Nanobody variants against an Enterococcus YokE-like PH domain-containing protein

The starting design is a nanobody that sits across a loop and the neighbouring strands of its target, a YokE-like PH domain-containing protein from Enterococcus. Every structure and binding outcome here comes from computation, with no experiment behind it.

Target sequence: MKWIVKKDDLESYRAKFHGKLAGYAEEAKMIALPTPKYFIVVVDEEKIHLIQLDLQFHEKGMQTIMIHEITKLQLGGVVNKKVQIQTPSTTVKLMIKPLAIGIKEEQKALIDRFTRMSR

Starting nanobody: DVQLVESGGGLVQAGGSLRLSCAASGFTFGILESYWGRQAPGKGREWVSGIDDVTGDTAYASSVKGRFTISRDNAKNTLYLQMNNLKPEDTALYYCAKEVWDGGGTVDYWGQGTQVTVSS

A model of the two together, with the target as the first chain:
Amino acid sequence: MKWIVKKDDLESYRAKFHGKLAGYAEEAKMIALPTPKYFIVVVDEEKIHLIQLDLQFHEKGMQTIMIHEITKLQLGGVVNKKVQIQTPSTTVKLMIKPLAIGIKEEQKALIDRFTRMSR
Amino acid sequence: DVQLVESGGGLVQAGGSLRLSCAASGFTFGILESYWGRQAPGKGREWVSGIDDVTGDTAYASSVKGRFTISRDNAKNTLYLQMNNLKPEDTALYYCAKEVWDGGGTVDYWGQGTQVTVSS
Repeated sequence: MKWIVKKDDLESYRAKFHGKLAGYAEEAKMIALPTPKYFIVVVDEEKIHLIQLDLQFHEKGMQTIMIHEITKLQLGGVVNKKVQIQTPSTTVKLMIKPLAIGIKEEQKALIDRFTRMSR
Repeated sequence: DVQLVESGGGLVQAGGSLRLSCAASGFTFGILESYWGRQAPGKGREWVSGIDDVTGDTAYASSVKGRFTISRDNAKNTLYLQMNNLKPEDTALYYCAKEVWDGGGTVDYWGQGTQVTVSS
């Protein structure tokens, strides 16, 4: 089973979506499931793109959140960062692993970006 | 009613060891992270070590990495901190905490703490 996101994968998506940064996230769950949803997250000044991948890194879908429409963004946890993003139409819960192998700098940048957005 | 009760603190010589325990009750689910923090006199609170309750992943503050080990016993609903090679700088009130989803965000619950004093 191959599901390790690499730095080149993140850069490819960052460029494709004209983002400022890109990172990796999983769907935040209250219980461990064998197949959680996986995302590449691309952020710019206006939008957050959540690109869902399967275990072969094929795109299963995409959701775009306008930062202007966010009504609440909360962070929790230090070991693995949990992020809850609320808009009038949707709620998204993400888990970001800061120590993901090979992409620690990208993960830190993503976490720092969400921290600056939190309210 | 949720409850966190720390124990195992005390006075110990530098180089010594202590094992802290934190008994938890009243938590059902929604726990994101269980962690130990500390507060030394005249300083702010410092996160020491945590466990992601869902994944079991652990992490440590750089000041304690390699000397402290966090663990849990889910059957006993207990969190532990094994502290080895203690230094006077480790002197603090140690508290355990759990961060929990509250339906719209997160809330932290803390215990009252247990004092650890390391003499030189």

Numbering is sequential along each chain, with no antibody scheme. The target loop from Gly77 to Asn80 is central. Nanobody Glu33 hydrogen-bonds to its backbone, while nanobody Trp47 and Ala59 rest against target Val78 and Val79, respectively. CDR2 gathers around target Asn80, and CDR3 reaches over the strands. Each mutant is built on and compared with the reference, the best design so far.

1. Leu32, in CDR1, lies against target Lys82. What follows from changing Leu32 to Ile? Prediction: Predicted affinity rises sharply, and this mutant becomes the reference. Ile32 rests on target Gly76. Its side chain branches closer to the backbone, which may suit the shallow surface over a glycine.

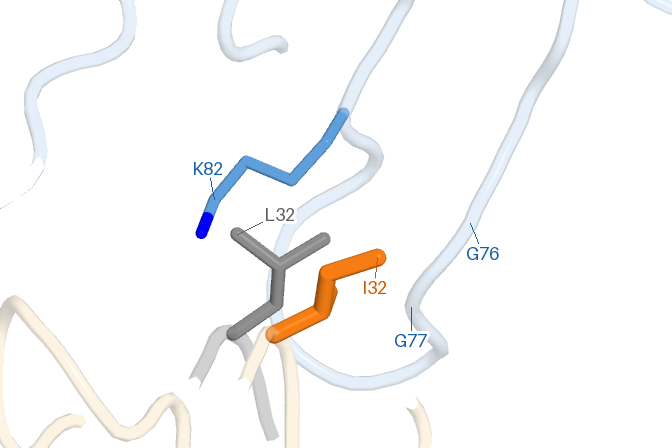
Leu32 to Ile near target Gly76, Gly77 and Lys82, with the old side chain gray, the new one orange and target residues blue. Each close-up shows one of several predicted models, with close polar atoms joined by dashes; the text counts only contacts that most of the models share.

2. In CDR2, Gly50 grazes target Val79, while Asp52 touches that valine, hydrogen-bonds to target Asn80 and forms a salt bridge with target Lys82. What if we change Gly50 to Val and Asp52 to His? Prediction: Predicted affinity falls steeply. No reliable bound structure emerges. Crowding at position 50 and loss of the negative charge at 52 are both plausible causes.

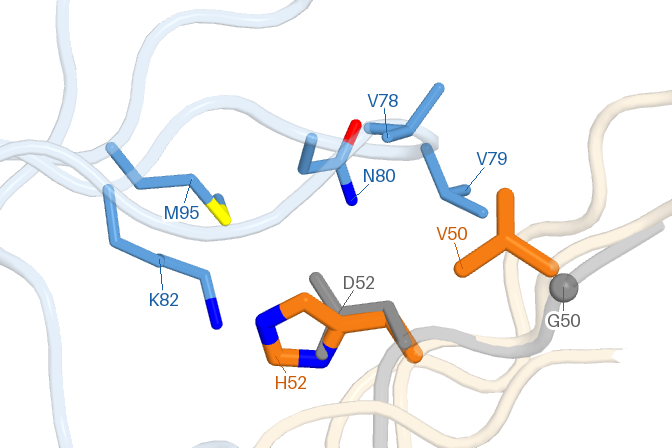
Gly50 to Val and Asp52 to His, overlaid on the reference pose near target Val79, Asn80 and Lys82.

3. Val54, in CDR2, nestles against a second target loop, Lys29 to Ala32. How does Val54 to Ile fare? Prediction: There is a large fall in predicted affinity. The mutant cannot be placed with confidence, so we can only suspect that the site lacks room for another carbon.

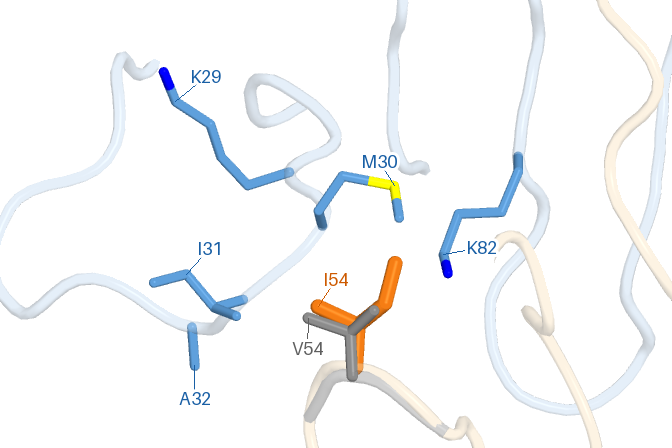
Val54 to Ile, overlaid on the reference pose beside target Lys29, Met30, Ile31 and Ala32.

4. Ala59, also in CDR2, touches target Val79. What does Ala59 to Val do? Prediction: Predicted affinity falls a long way. Val59 keeps the contact, and nanobody Glu33 even gains a hydrogen bond to the backbone of target Asn80. The contacts do not explain this loss.

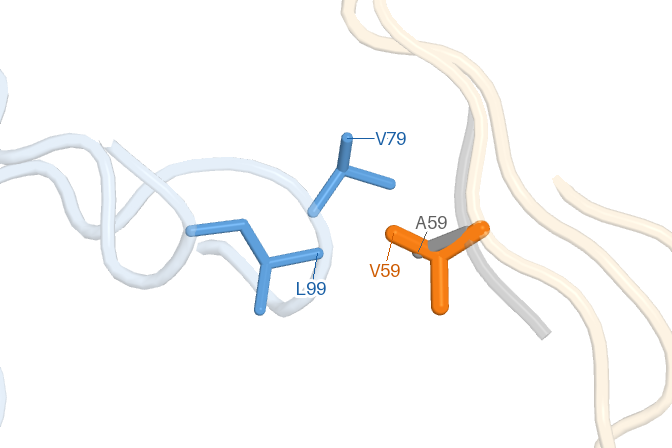
Ala59 to Val, with target Val79 and Leu99.

5. Return to Asp52 and its target partners Val79, Asn80 and Lys82. What would you expect of Asp52 to Glu? Prediction: Predicted affinity falls sharply, and the binding arrangement is uncertain. The charge is unchanged, so the extra methylene probably puts the carboxylate out of position.

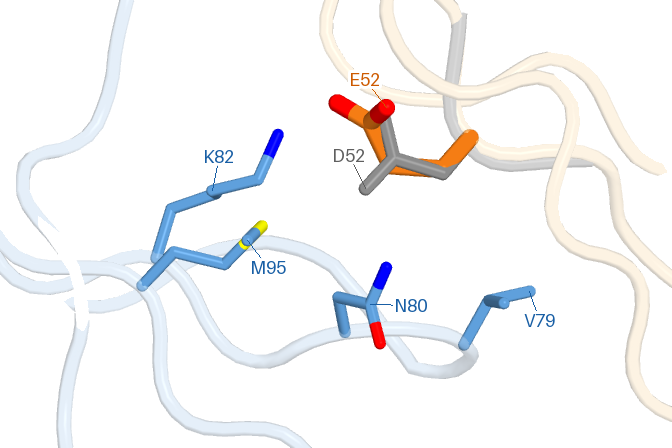
Asp52 to Glu, overlaid on the reference pose near target Val79, Asn80 and Lys82.

6. Val54 meets target Lys29 to Ala32, and Thr106, in CDR3, brushes target Leu75 and Gly76. What comes of Val54 to Glu with Thr106 to Ser? Prediction: The pair brings a large fall in predicted affinity. The nanobody shifts, Glu54 forms a salt bridge with target Lys82, and Ser106 skims target Leu75. Losing the valine's fit may outweigh the new charge pair, although neither mutation is tested alone.

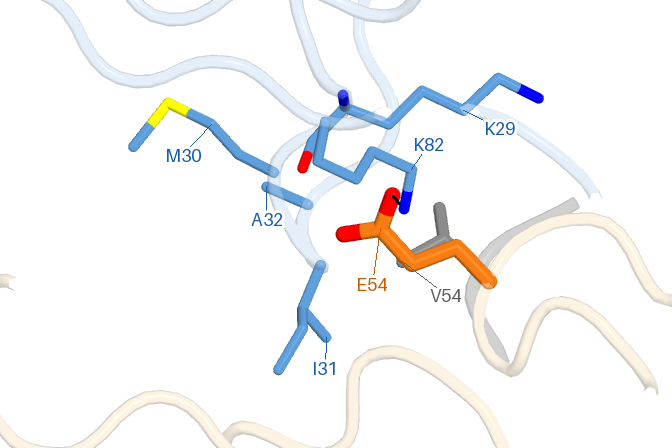
Val54 to Glu, with target Lys29 to Ala32 and Lys82.

7. Gly105, in CDR3, makes only faint contact with target Gln74. Where does Gly105 to Asp take us? Prediction: Predicted affinity rises, and Asp105 joins Ile32 in the reference. The aspartate forms a salt bridge with target Lys72, which likely adds attraction where there is little contact to lose.

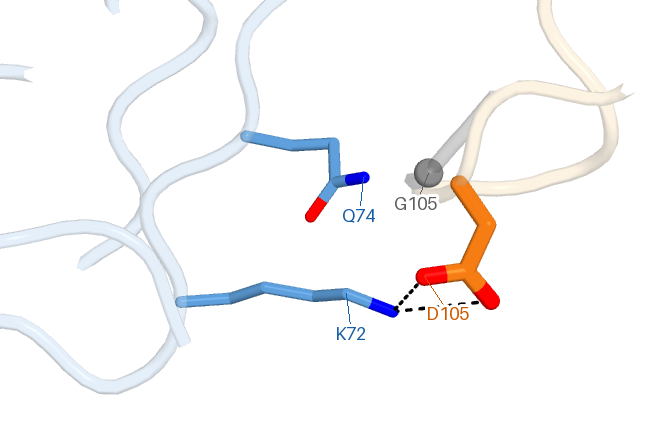
Gly105 to Asp, with target Lys72 and Gln74.

8. Asp52 lies against target Val79 as well as pairing with target Asn80 and Lys82. How about Asp52 to Phe? Prediction: Predicted affinity falls far below the reference, with no trustworthy placement. A phenyl ring can supply neither the hydrogen bond nor the salt bridge. Taken with the Glu and His mutants, this suggests a need for both short reach and negative charge.

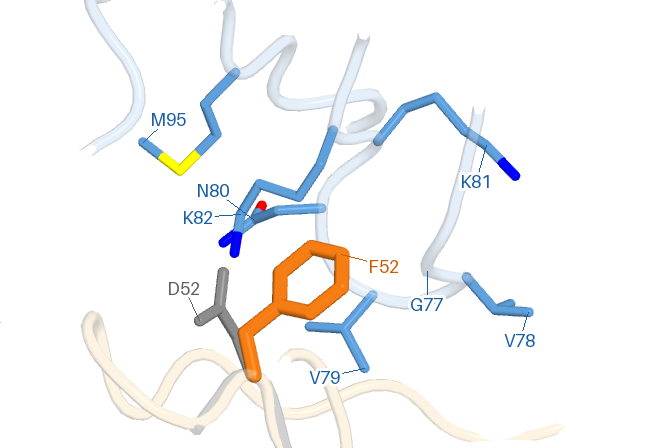
Asp52 to Phe, overlaid on the reference pose near target Gly77 to Lys82 and Met95.

9. In CDR3, Glu99 touches target Gly76 and hydrogen-bonds to the backbone of target Gly77, whereas Asp102 has no lasting target contact. What happens with Glu99 to Asn and Asp102 to Arg? Prediction: Predicted affinity rises, and both mutations enter the reference. Asn99 keeps the hydrogen bond, Arg102 finds no regular partner, and nanobody Thr106 now lies against target Leu75 and hydrogen-bonds to its backbone. CDR3 may settle better along the strand, but we cannot divide the credit between the mutations.

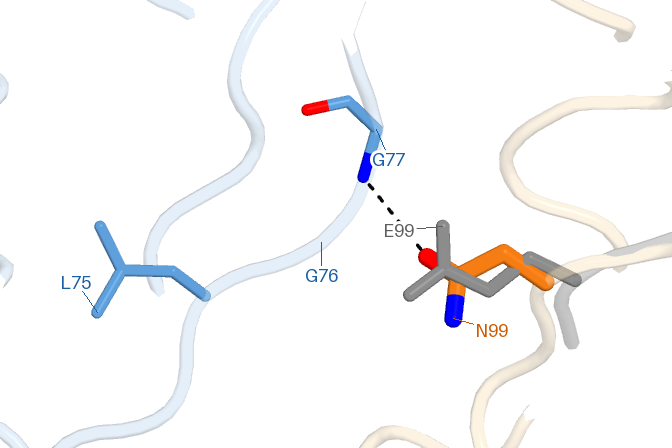
Glu99 to Asn, with target Leu75, Gly76 and Gly77.

10. Trp101, in CDR3, leans on target Gln84. What is the effect of Trp101 to Phe? Prediction: Predicted affinity falls, so tryptophan stays. Phe101 touches target Lys82 and Gln84, and nanobody Thr106 gains contact and a hydrogen bond with target Gln74. These gains leave the fall unexplained, though the larger indole may cover the surface better.

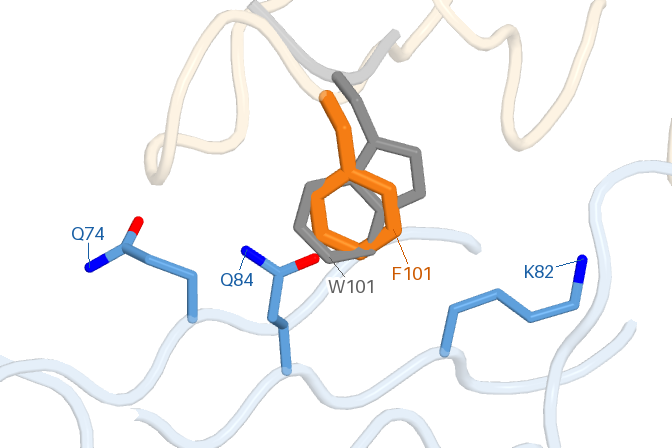
Trp101 to Phe, with target Gln74, Lys82 and Gln84.

11. Gly50 only just reaches target Val79. What should we expect from Gly50 to Met? Prediction: The fall in predicted affinity is steep, and no convincing complex forms. As may be true of valine here, the added side chain probably crowds the target loop or its own nanobody neighbours.

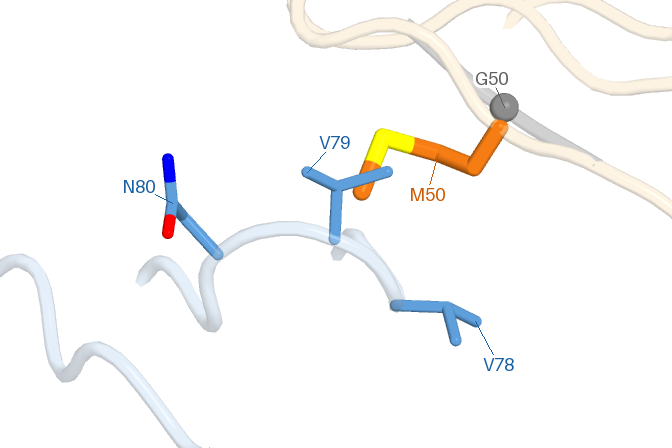
Gly50 to Met, overlaid on the reference pose near target Val78, Val79 and Asn80.

12. Ile32 now contacts target Gly76 and Lys82, and Trp101 contacts target Gln84. How do Ile32 to Tyr and Trp101 to His perform together? Prediction: Predicted affinity falls heavily, and the structure is too uncertain to read contacts from. Tyrosine may be too bulky, histidine too small and polar, or both.

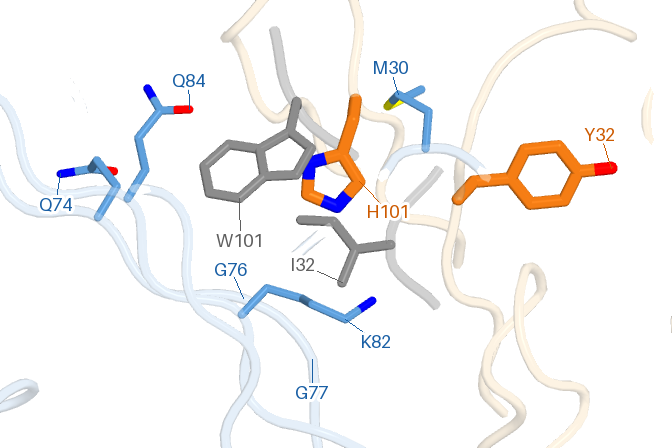
Ile32 to Tyr and Trp101 to His, overlaid on the reference pose near target Gly76, Lys82 and Gln84.

13. Stay with Trp101, whose ring meets target Gln84. What does Trp101 to Leu give? Prediction: Predicted affinity falls by a wide margin. Leu101 scarcely reaches that glutamine. Since phenylalanine costs less, a broad aromatic face seems to matter more than hydrophobicity alone.

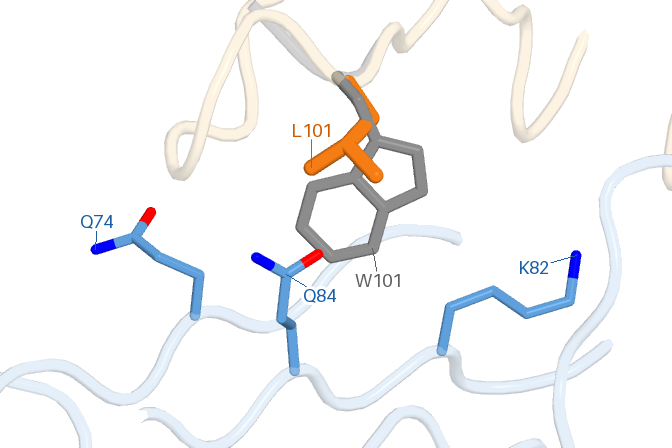
Trp101 to Leu, with target Gln74, Lys82 and Gln84.

14. Asp57, in CDR2, hydrogen-bonds to target Asn80. What results from Asp57 to Thr? Prediction: We see a sharp fall in predicted affinity. Thr57 holds no consistent contact, the nanobody moves, and its Thr55 also loses the hydrogen bond to target Asn80. The bonds around that asparagine appear to depend on one another.

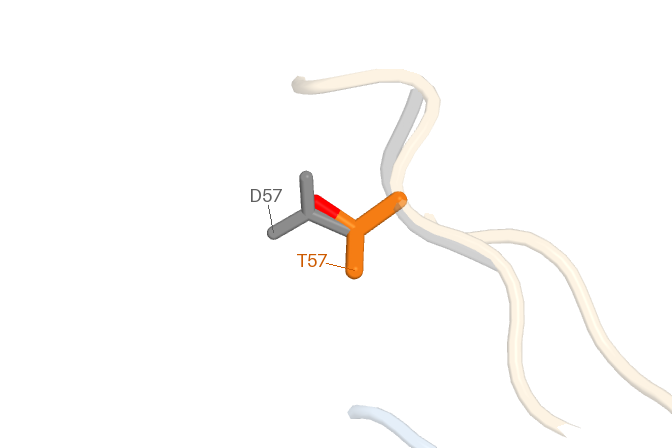
Asp57 to Thr, with the reference nanobody overlaid on the mutant's pose and no target residue near enough to draw.

15. Gly104, in CDR3, lightly touches target Lys72, Gln74, Gln84 and Gln86. What about Gly104 to Ala? Prediction: Predicted affinity holds about level, and the reference keeps glycine. Ala104 rests against target Lys72, and nanobody Trp101 picks up target Lys82. A methyl group seems to fit without adding much.

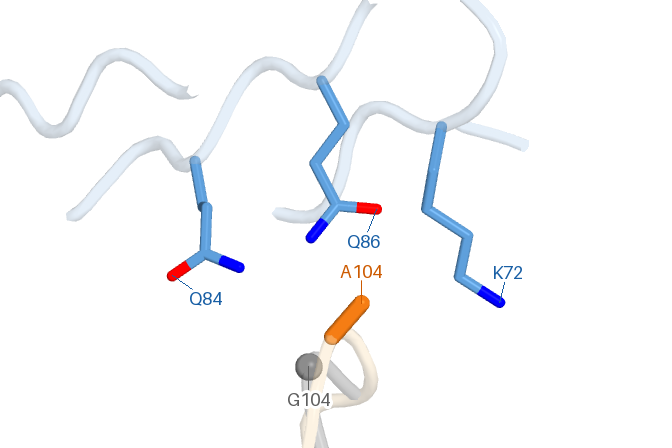
Gly104 to Ala, with target Lys72, Gln84 and Gln86.

16. Ile32 sits against target Gly76 and Lys82, while Thr55, in CDR2, hydrogen-bonds to target Asn80 and touches target Met95. What do Ile32 to Val and Thr55 to Val bring? Prediction: Predicted affinity falls greatly, with no dependable bound arrangement. Position 32 loses a carbon and position 55 loses its hydrogen-bonding hydroxyl, and either loss could be responsible.

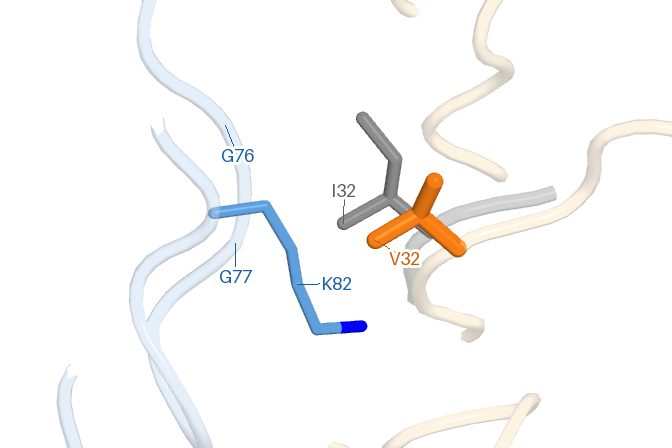
Ile32 to Val, overlaid on the reference pose near target Gly76, Gly77 and Lys82.

The best design is mutant 9, which carries Leu32 to Ile, Glu99 to Asn, Asp102 to Arg and Gly105 to Asp. Its interface is modelled with confidence, and its predicted affinity is far above that of the start.

Final nanobody: DVQLVESGGGLVQAGGSLRLSCAASGFTFGIIESYWGRQAPGKGREWVSGIDDVTGDTAYASSVKGRFTISRDNAKNTLYLQMNNLKPEDTALYYCAKNVWRGGDTVDYWGQGTQVTVSS

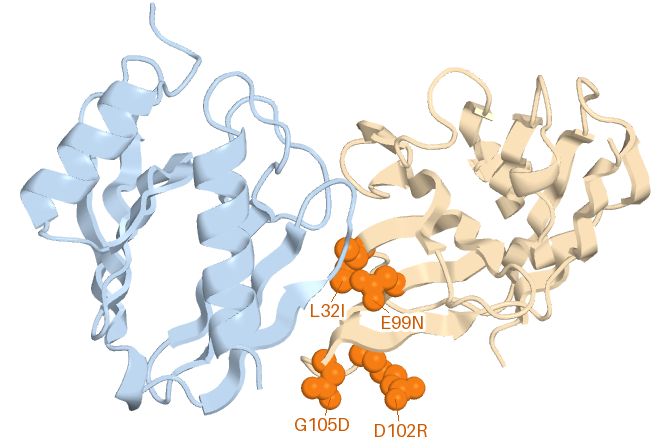
The whole final complex, with the target pale blue, the nanobody pale orange and side chains that differ from the start shown as orange spheres.

What, then, does this target want from a binder? Around the central target loop, the predictions favor a closely fitted polar network. Nanobody Glu33 holds the loop backbone, nanobody Asp52, Thr55 and Asp57 converge on target Asn80, and Asp52 also pairs with target Lys82. Beside this network they favor compact nanobody residues: Ile32, Gly50, Val54 and Ala59. Nanobody Trp47 covers target Val78, though neither it nor Glu33 is varied here.

In CDR3, the predictions favor a large aromatic at 101, an aspartate at 105 facing target Lys72, and Asn99 with Arg102 as a pair, with Thr106 hydrogen-bonded along the target strand. They argue against added bulk at nanobody positions 50, 54 and 59, against replacing Asp52 or Asp57, and against shrinking Trp101. Even a single added carbon in CDR2 can carry a large predicted cost.